Designing a nanobody against a DUF3263 domain-containing protein

A tryptophan on a helix is the landmark of this site on the target, a DUF3263 domain-containing protein. Arginines, leucines and isoleucines share the surface with it. All structures and binding outcomes here are computed predictions, and none comes from an assay.

Target: MNIAEALELERMWWRLLGAKDEAIRERFGLSPVRYYQQLNAIIETPEALALDAQTVNRLRRIRGLKWS

Starting nanobody: DVQLVESGGGLVQAGGSLRVSCAASGRTSSLVEMGWFRQAPGKEREFVAAIDLSDGETYYADSVKGRFTISRDSAKNTVYLQMNSLKPEDTAVYYCAAIRRGSPLSSNPAAQFAYWGQGTQVTVSS

Modelled complex:
């Protein structure tokens, strides 16, 4: 999954509950389960932090990761 | 644990304004985001607005952007939703919700938001 595109999706605050799952399938060809598995790994990388620190730190805070 | 109590709901004419509040109490240091959802009769609960409690960044549903403003008083662990230019379609029960540190990343608000208030009714008459 492309890191920059995933972080772009995560900057959107989803208006309709099912709309994010549809966007995940359309943009990435992934199930929501696989998307979040990859996203959980992505937000721990230095590359993701360098691309969008605000978004990555927000996601780290939600998950309870250090240095969010 | 954490309790959320909404207040400020009521009846208002279309074009009017109303401010609702959500006070958080208990172990509030565990909270990372707070926000508002609403549910109209016969409809699914929908996202309205949220604020990140660390950096103050705000998020809005397209249907309320430009009319509603979410803000906070960090000293009191209270968030506010200022609702201007109200329309009859804004009529709903407004729920405060909060994300606790250690929550899963999820598309489902019930899994993502650990705490929910009881709701406050906002009614906009034409």
């Amino acid at each position: 999954m492309n890191i920059a595109e995933a972080l772009e999706l995560e900057r959107m605050w989803w208006r309709l509950l099912g709309a994010k799952d549809e966007a995940i399938r359309e943009r990435f060809g992934l199930s929501p389960v696989r998307y979040y598995q990859q996203l959980n790994a992505i937000i721990e990388t230095p590359e993701a932090l360098a691309l969008d620190a605000q978004t990555v730190n927000r996601l780290r805070r939600i998950r309870g990761l250090k240095w969010s | 644990d954490v309790q959320l109590v909404e207040s400020g709901g009521g009846l208002v004419q279309a074009g009017g304004s109303l401010r609702v509040s959500c006070a958080a109490s208990g172990r509030t240091s565990s909270l990372v985001e707070m926000g508002w959802f609403r549910q109209a009769p016969g409809k699914e609960r929908e996202f309205v607005a949220a604020i990140d409690l660390s950096d103050g960044e705000t998020y809005y549903a397209d249907s309320v952007k430009g009319r509603f403003t979410i803000s906070r008083d960090s000293a009191k662990n209270t968030v506010y939703l200022q609702m201007n230019s109200l329309k009859p379609e804004d009529t709903a029960v407004y729920y405060c919700a909060a994300i606790r540190r250690g929550s899963p990343l999820s598309s489902n608000p019930a899994a993502q938001f650990a705490y929910w208030g009881q709701g406050t009714q906002v009614t906009v008459s034409s």

Numbering runs sequentially along each chain and follows no antibody scheme. That tryptophan, target Trp13, initially meets binder Phe47, Ala50, Tyr59 and Phe113. Acidic residues in the binder's CDR1 and CDR2 loops pair with target Arg58 and Arg61, while CDR3 reaches target Leu17, Tyr36 and Ile62. Each candidate applies its swaps to the best design so far.

1. E33R+Y59F is predicted to weaken binding greatly. Binder Glu33 forms a salt bridge with target Arg58, and binder Tyr59 rests against target Trp13 and Arg58. The candidate cannot be placed reliably on the target, possibly because one arginine would now face another.

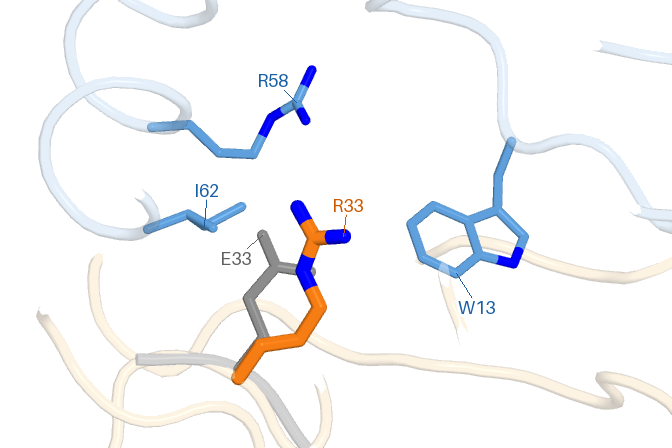
E33R, with the old side chain gray, the new one orange, and target Trp13, Arg58 and Ile62 blue. The close-ups each come from a single predicted structure, whose polar contacts are dashed; some don't hold up in repeat predictions, and the text doesn't count them.

2. With Y59D+G102L, predicted binding is sharply reduced. The swaps remove a ring from beside target Trp13 and enlarge the CDR3 glycine whose backbone hydrogen-bonds to that of target Ile62. Either could explain why no dependable complex emerges.

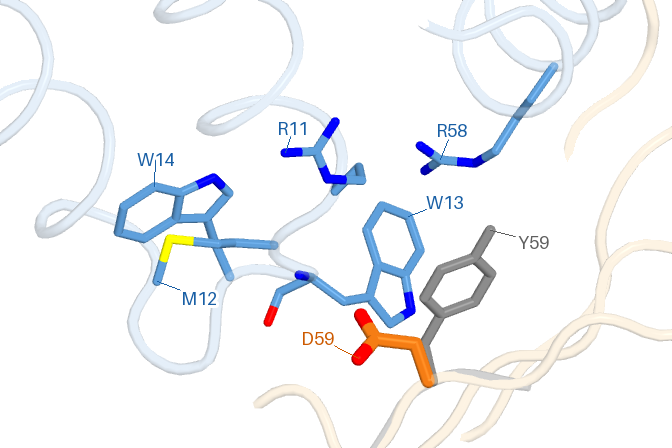
Y59D overlaid on the earlier design's pose, with target Trp13, Trp14 and Arg58.

3. R101Y+S107T is far less likely to bind, by the model. In CDR3, Arg101 lies against target Gly64, and binder Ser107 hydrogen-bonds to target Asp21 and Tyr36. Threonine's extra methyl might crowd this polar spot, but the new contacts are uncertain.

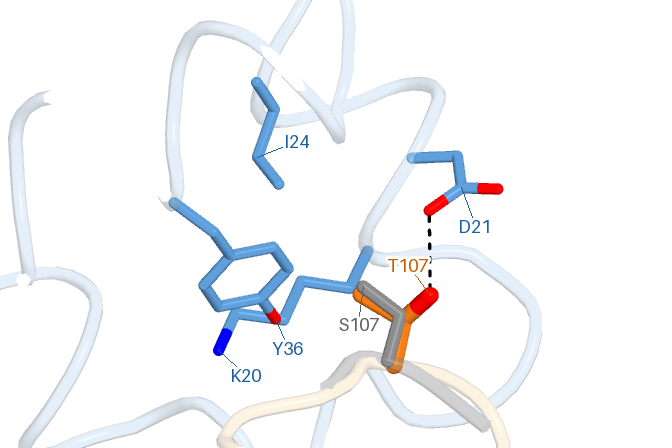
S107T with target Lys20, Asp21 and Tyr36.

4. P109S+Q112N is expected to reduce affinity markedly. Binder Pro109 contacts target Leu17, whereas binder Gln112 only grazes target Ile62. The candidate has no clear binding mode, and losing proline's rigid, nonpolar ring may loosen CDR3.

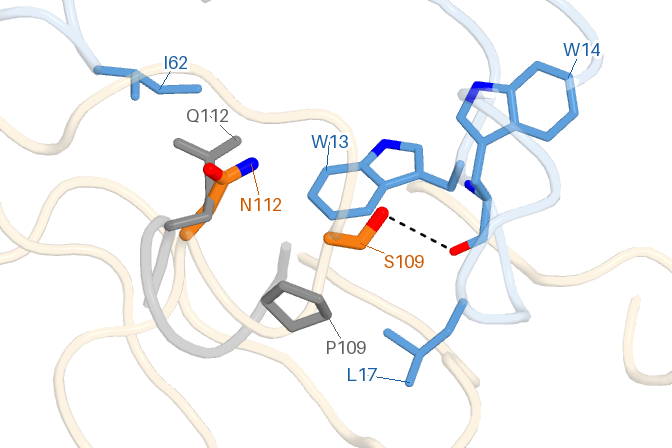
P109S+Q112N with target Trp13, Leu17 and Ile62.

5. For Y59M+I99M, predicted binding is much reduced. Flexible methionines replace the ring against target Trp13 and Arg58 and the branched CDR3 side chain against target Ile62. No reliable arrangement results, suggesting that shape matters as well as hydrophobicity.

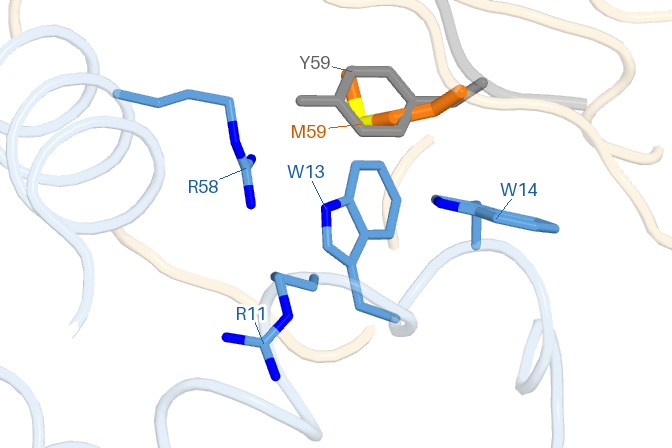
Y59M with target Trp13, Trp14 and Arg58.

6. S103I+S106A is predicted to weaken binding severely. Binder Ser103 makes a main-chain hydrogen bond with target Ile62, and binder Ser106 brushes target Tyr36. The candidate's placement is uncertain, and since a backbone bond can survive a swap, these contacts do not explain the loss.

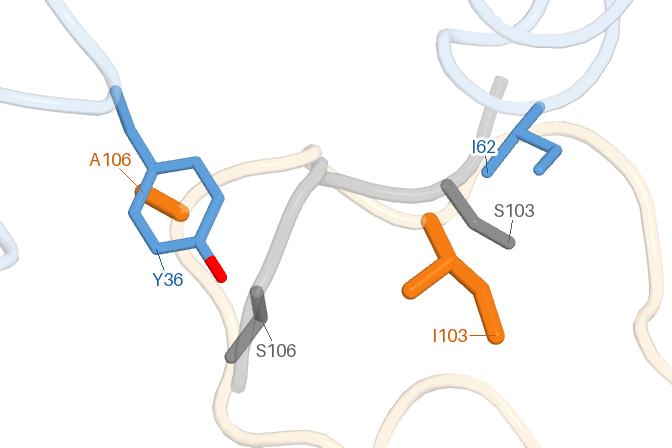
S103I+S106A with target Tyr36 and Ile62.

7. D52Y+P109A is expected to reduce affinity greatly. In CDR2, Asp52's salt bridge to target Arg61 gives way to a tyrosine that leans on and hydrogen-bonds to target Arg58, which loses its pairing with binder Glu33. Alanine also gives up proline's contact with target Leu17. New contacts from binder Ser54 to target Arg61 and from binder Ser107 to target Lys20 apparently cannot compensate.

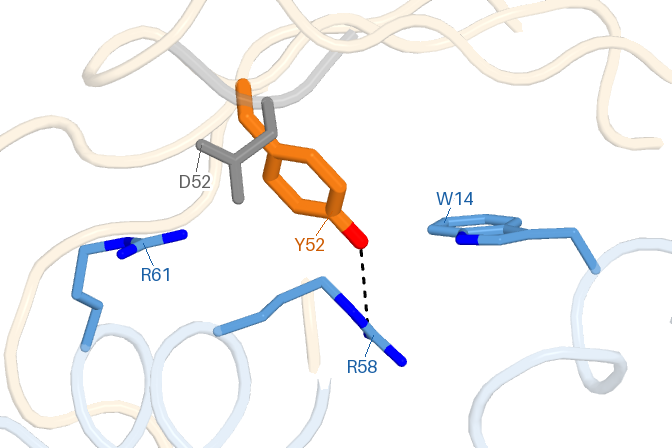
D52Y with target Trp14, Arg58 and Arg61.

8. G102A+S103E leaves the nanobody much less likely to bind, by the model. Both original residues hydrogen-bond through their backbones to that of target Ile62. The candidate finds no convincing fit, perhaps because this stretch needs glycine's small size or backbone freedom.

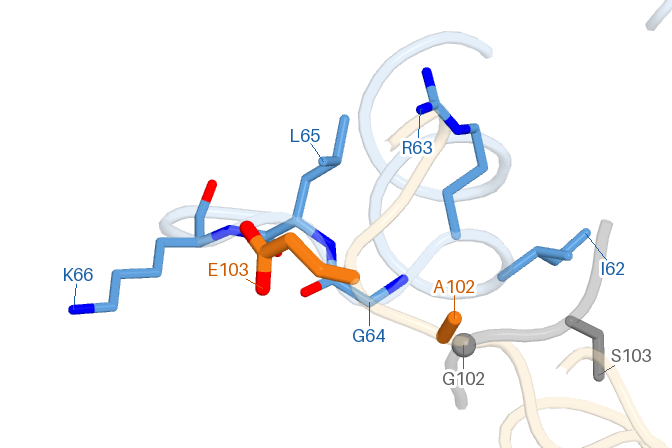
G102A+S103E overlaid on the earlier design's pose, with target Ile62, Arg63 and Gly64.

9. Y59W+N108D is predicted to strengthen binding. Binder Trp59 keeps tyrosine's contacts with target Trp13 and Arg58 and adds a hydrogen bond to the backbone of target Arg11. In CDR3, Asp108 meets target Leu17, where asparagine has no lasting contact. Either gain may contribute, and both swaps carry forward.

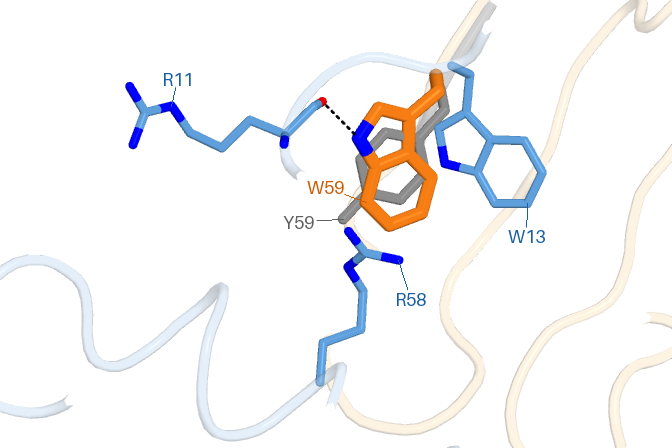
Y59W with target Arg11, Trp13 and Arg58.

10. With G102D+F113L, predicted binding is greatly reduced. A charged side chain enters the backbone pairing with target Ile62, and CDR3 loses an aromatic ring against target Trp13. Both are plausible causes, though the new geometry is unresolved.

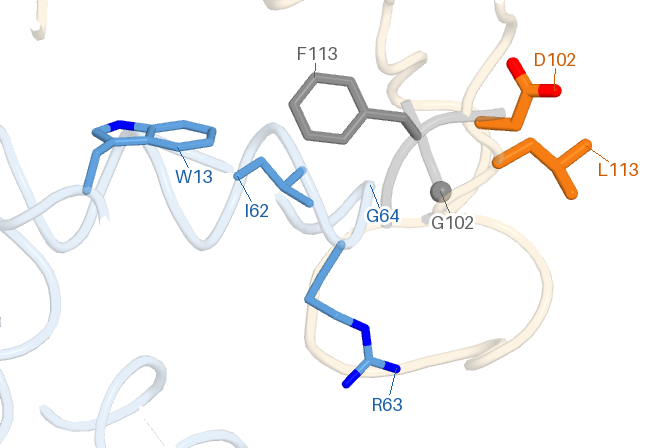
G102D+F113L overlaid on the earlier design's pose, with target Trp13, Ile62 and Arg63.

11. I99H+S106I is expected to reduce affinity steeply. Binder Ile99 sits against target Ile62, while binder Ser106 scarcely reaches target Tyr36. No trustworthy complex forms. Polar histidine may suit its hydrophobic neighbour poorly, or the new isoleucine may be too bulky.

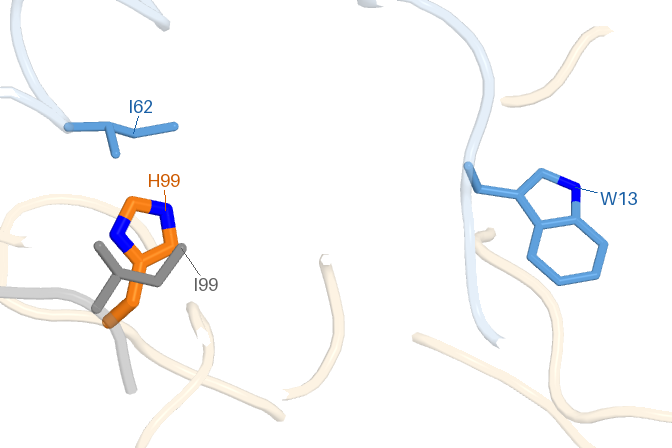
I99H with target Trp13 and Ile62.

12. R101L+G102R is, by the model, far less likely to bind. The swaps alter the CDR3 residues beside target Gly64 and Ile62, leaving the binding mode unclear. Small, hydrophobic, acidic and basic replacements for binder Gly102 have all fared badly, which implicates that position, although each comes with another swap.

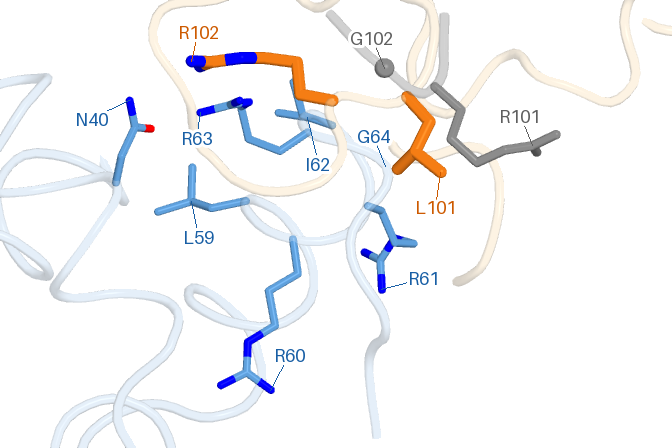
R101L+G102R overlaid on the earlier design's pose, with target Ile62, Arg63 and Gly64.

13. D55I+S106T is expected to enhance affinity. Binder position 55, in CDR2, trades a hydrogen bond to target Gln54 for packing against target Arg61 and Trp67. Binder Thr106 turns a marginal contact with target Tyr36 into a backbone hydrogen bond, and binder Phe47 reaches target Trp14. These gains seem to outweigh losses that include a salt bridge from binder Glu46 to target Arg15. Both swaps are kept.

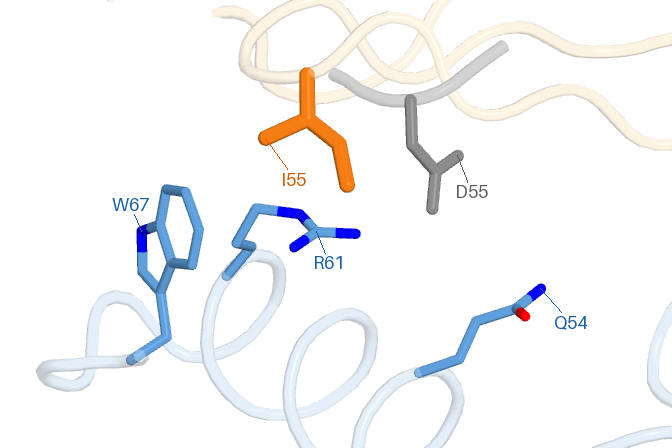
D55I with target Gln54, Arg61 and Trp67.

14. With E33I+A110L, predicted binding is improved. Binder position 33, in CDR1, gives up its salt bridge with target Arg58 and settles against target Trp13. Binder Leu110 engages target Leu17, which alanine hardly reaches, and framework Phe37 joins it. Hydrophobic coverage plausibly repays the lost charge pair, and this becomes the best design so far.

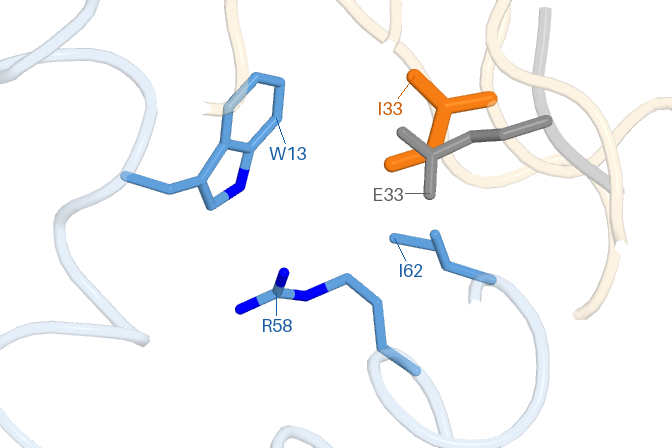
E33I with target Trp13, Arg58 and Ile62.

15. I55D+L105T is predicted to weaken binding. Binder Ile55 by now rests on target Gln54, and aspartate adds a hydrogen bond there and a salt bridge to target Arg61. However, binder Leu105 spans target Leu59, Ile62 and Arg63, with a backbone hydrogen bond to target Asn40, and threonine keeps only the Arg63 contact. The lost packing probably outweighs the polar gains.

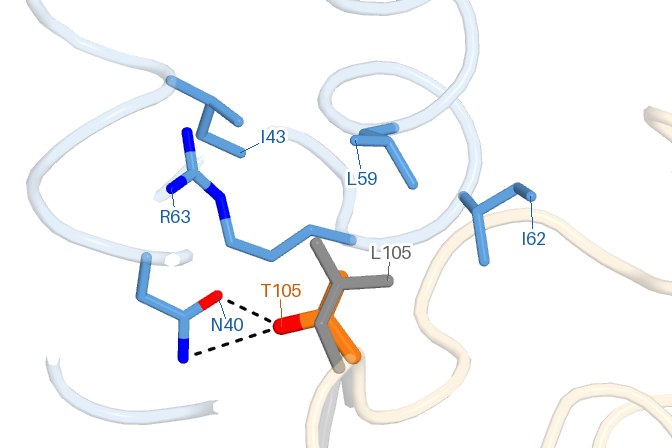
L105T with target Asn40, Leu59, Ile62 and Arg63.

16. R100V+D108P is expected to reduce affinity. Binder position 100 only skims target Ile62 with either side chain. Binder Asp108 by now hydrogen-bonds to the backbone of target Gly18, Ala19 and Lys20, whereas proline holds no stable contact, making D108P the likelier cause.

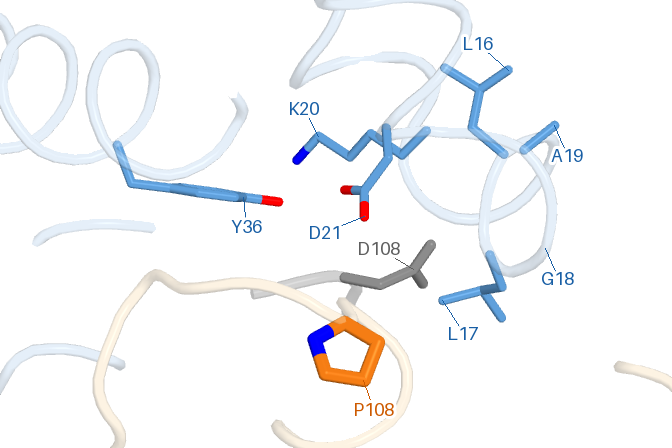
D108P with target Leu17, Gly18, Ala19 and Lys20.

The overall best is candidate 14, which carries E33I+D55I+Y59W+S106T+N108D+A110L. Its interface is modelled with confidence, and its predicted binding is greatly improved over the start.

Final nanobody: DVQLVESGGGLVQAGGSLRVSCAASGRTSSLVIMGWFRQAPGKEREFVAAIDLSIGETWYADSVKGRFTISRDSAKNTVYLQMNSLKPEDTAVYYCAAIRRGSPLTSDPLAQFAYWGQGTQVTVSS

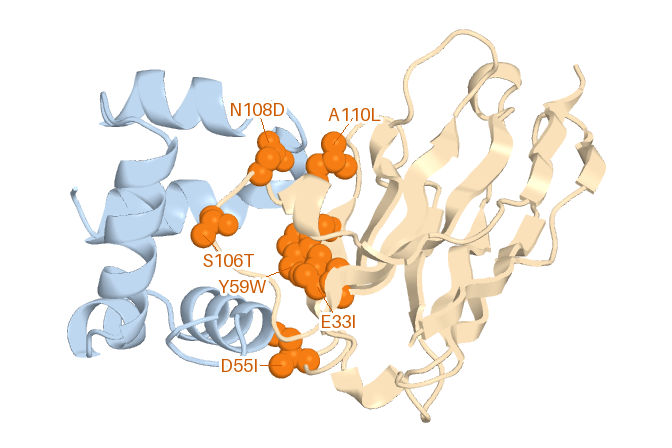
The final complex, with the target pale blue, the binder pale orange, and side chains that differ from the start as orange spheres.

Because every swap is tested with a partner, preferences at single positions are inferences. The predictions favor aromatic and hydrophobic cover: binder Ile33, Trp59 and Phe113 around target Trp13, binder Pro109 and Leu110 over target Leu17, and binder Ile99 and Leu105 against target Ile62. They also favor well-placed polar contacts: binder Asp52 with target Arg61, binder Asp108 with the backbone around target Ala19, and binder Ser107 with target Tyr36. Binder Gly102 and Ser103 supply the backbone pairing with target Ile62, and binder Ile55 and Thr106 are favored as a pair.

The predictions argue against replacing binder Gly102, putting arginine at binder position 33, removing the aromatic ring at 59, or trading Leu105 for a small polar residue. An extra salt bridge does not by itself improve predicted binding when hydrophobic packing is lost alongside it.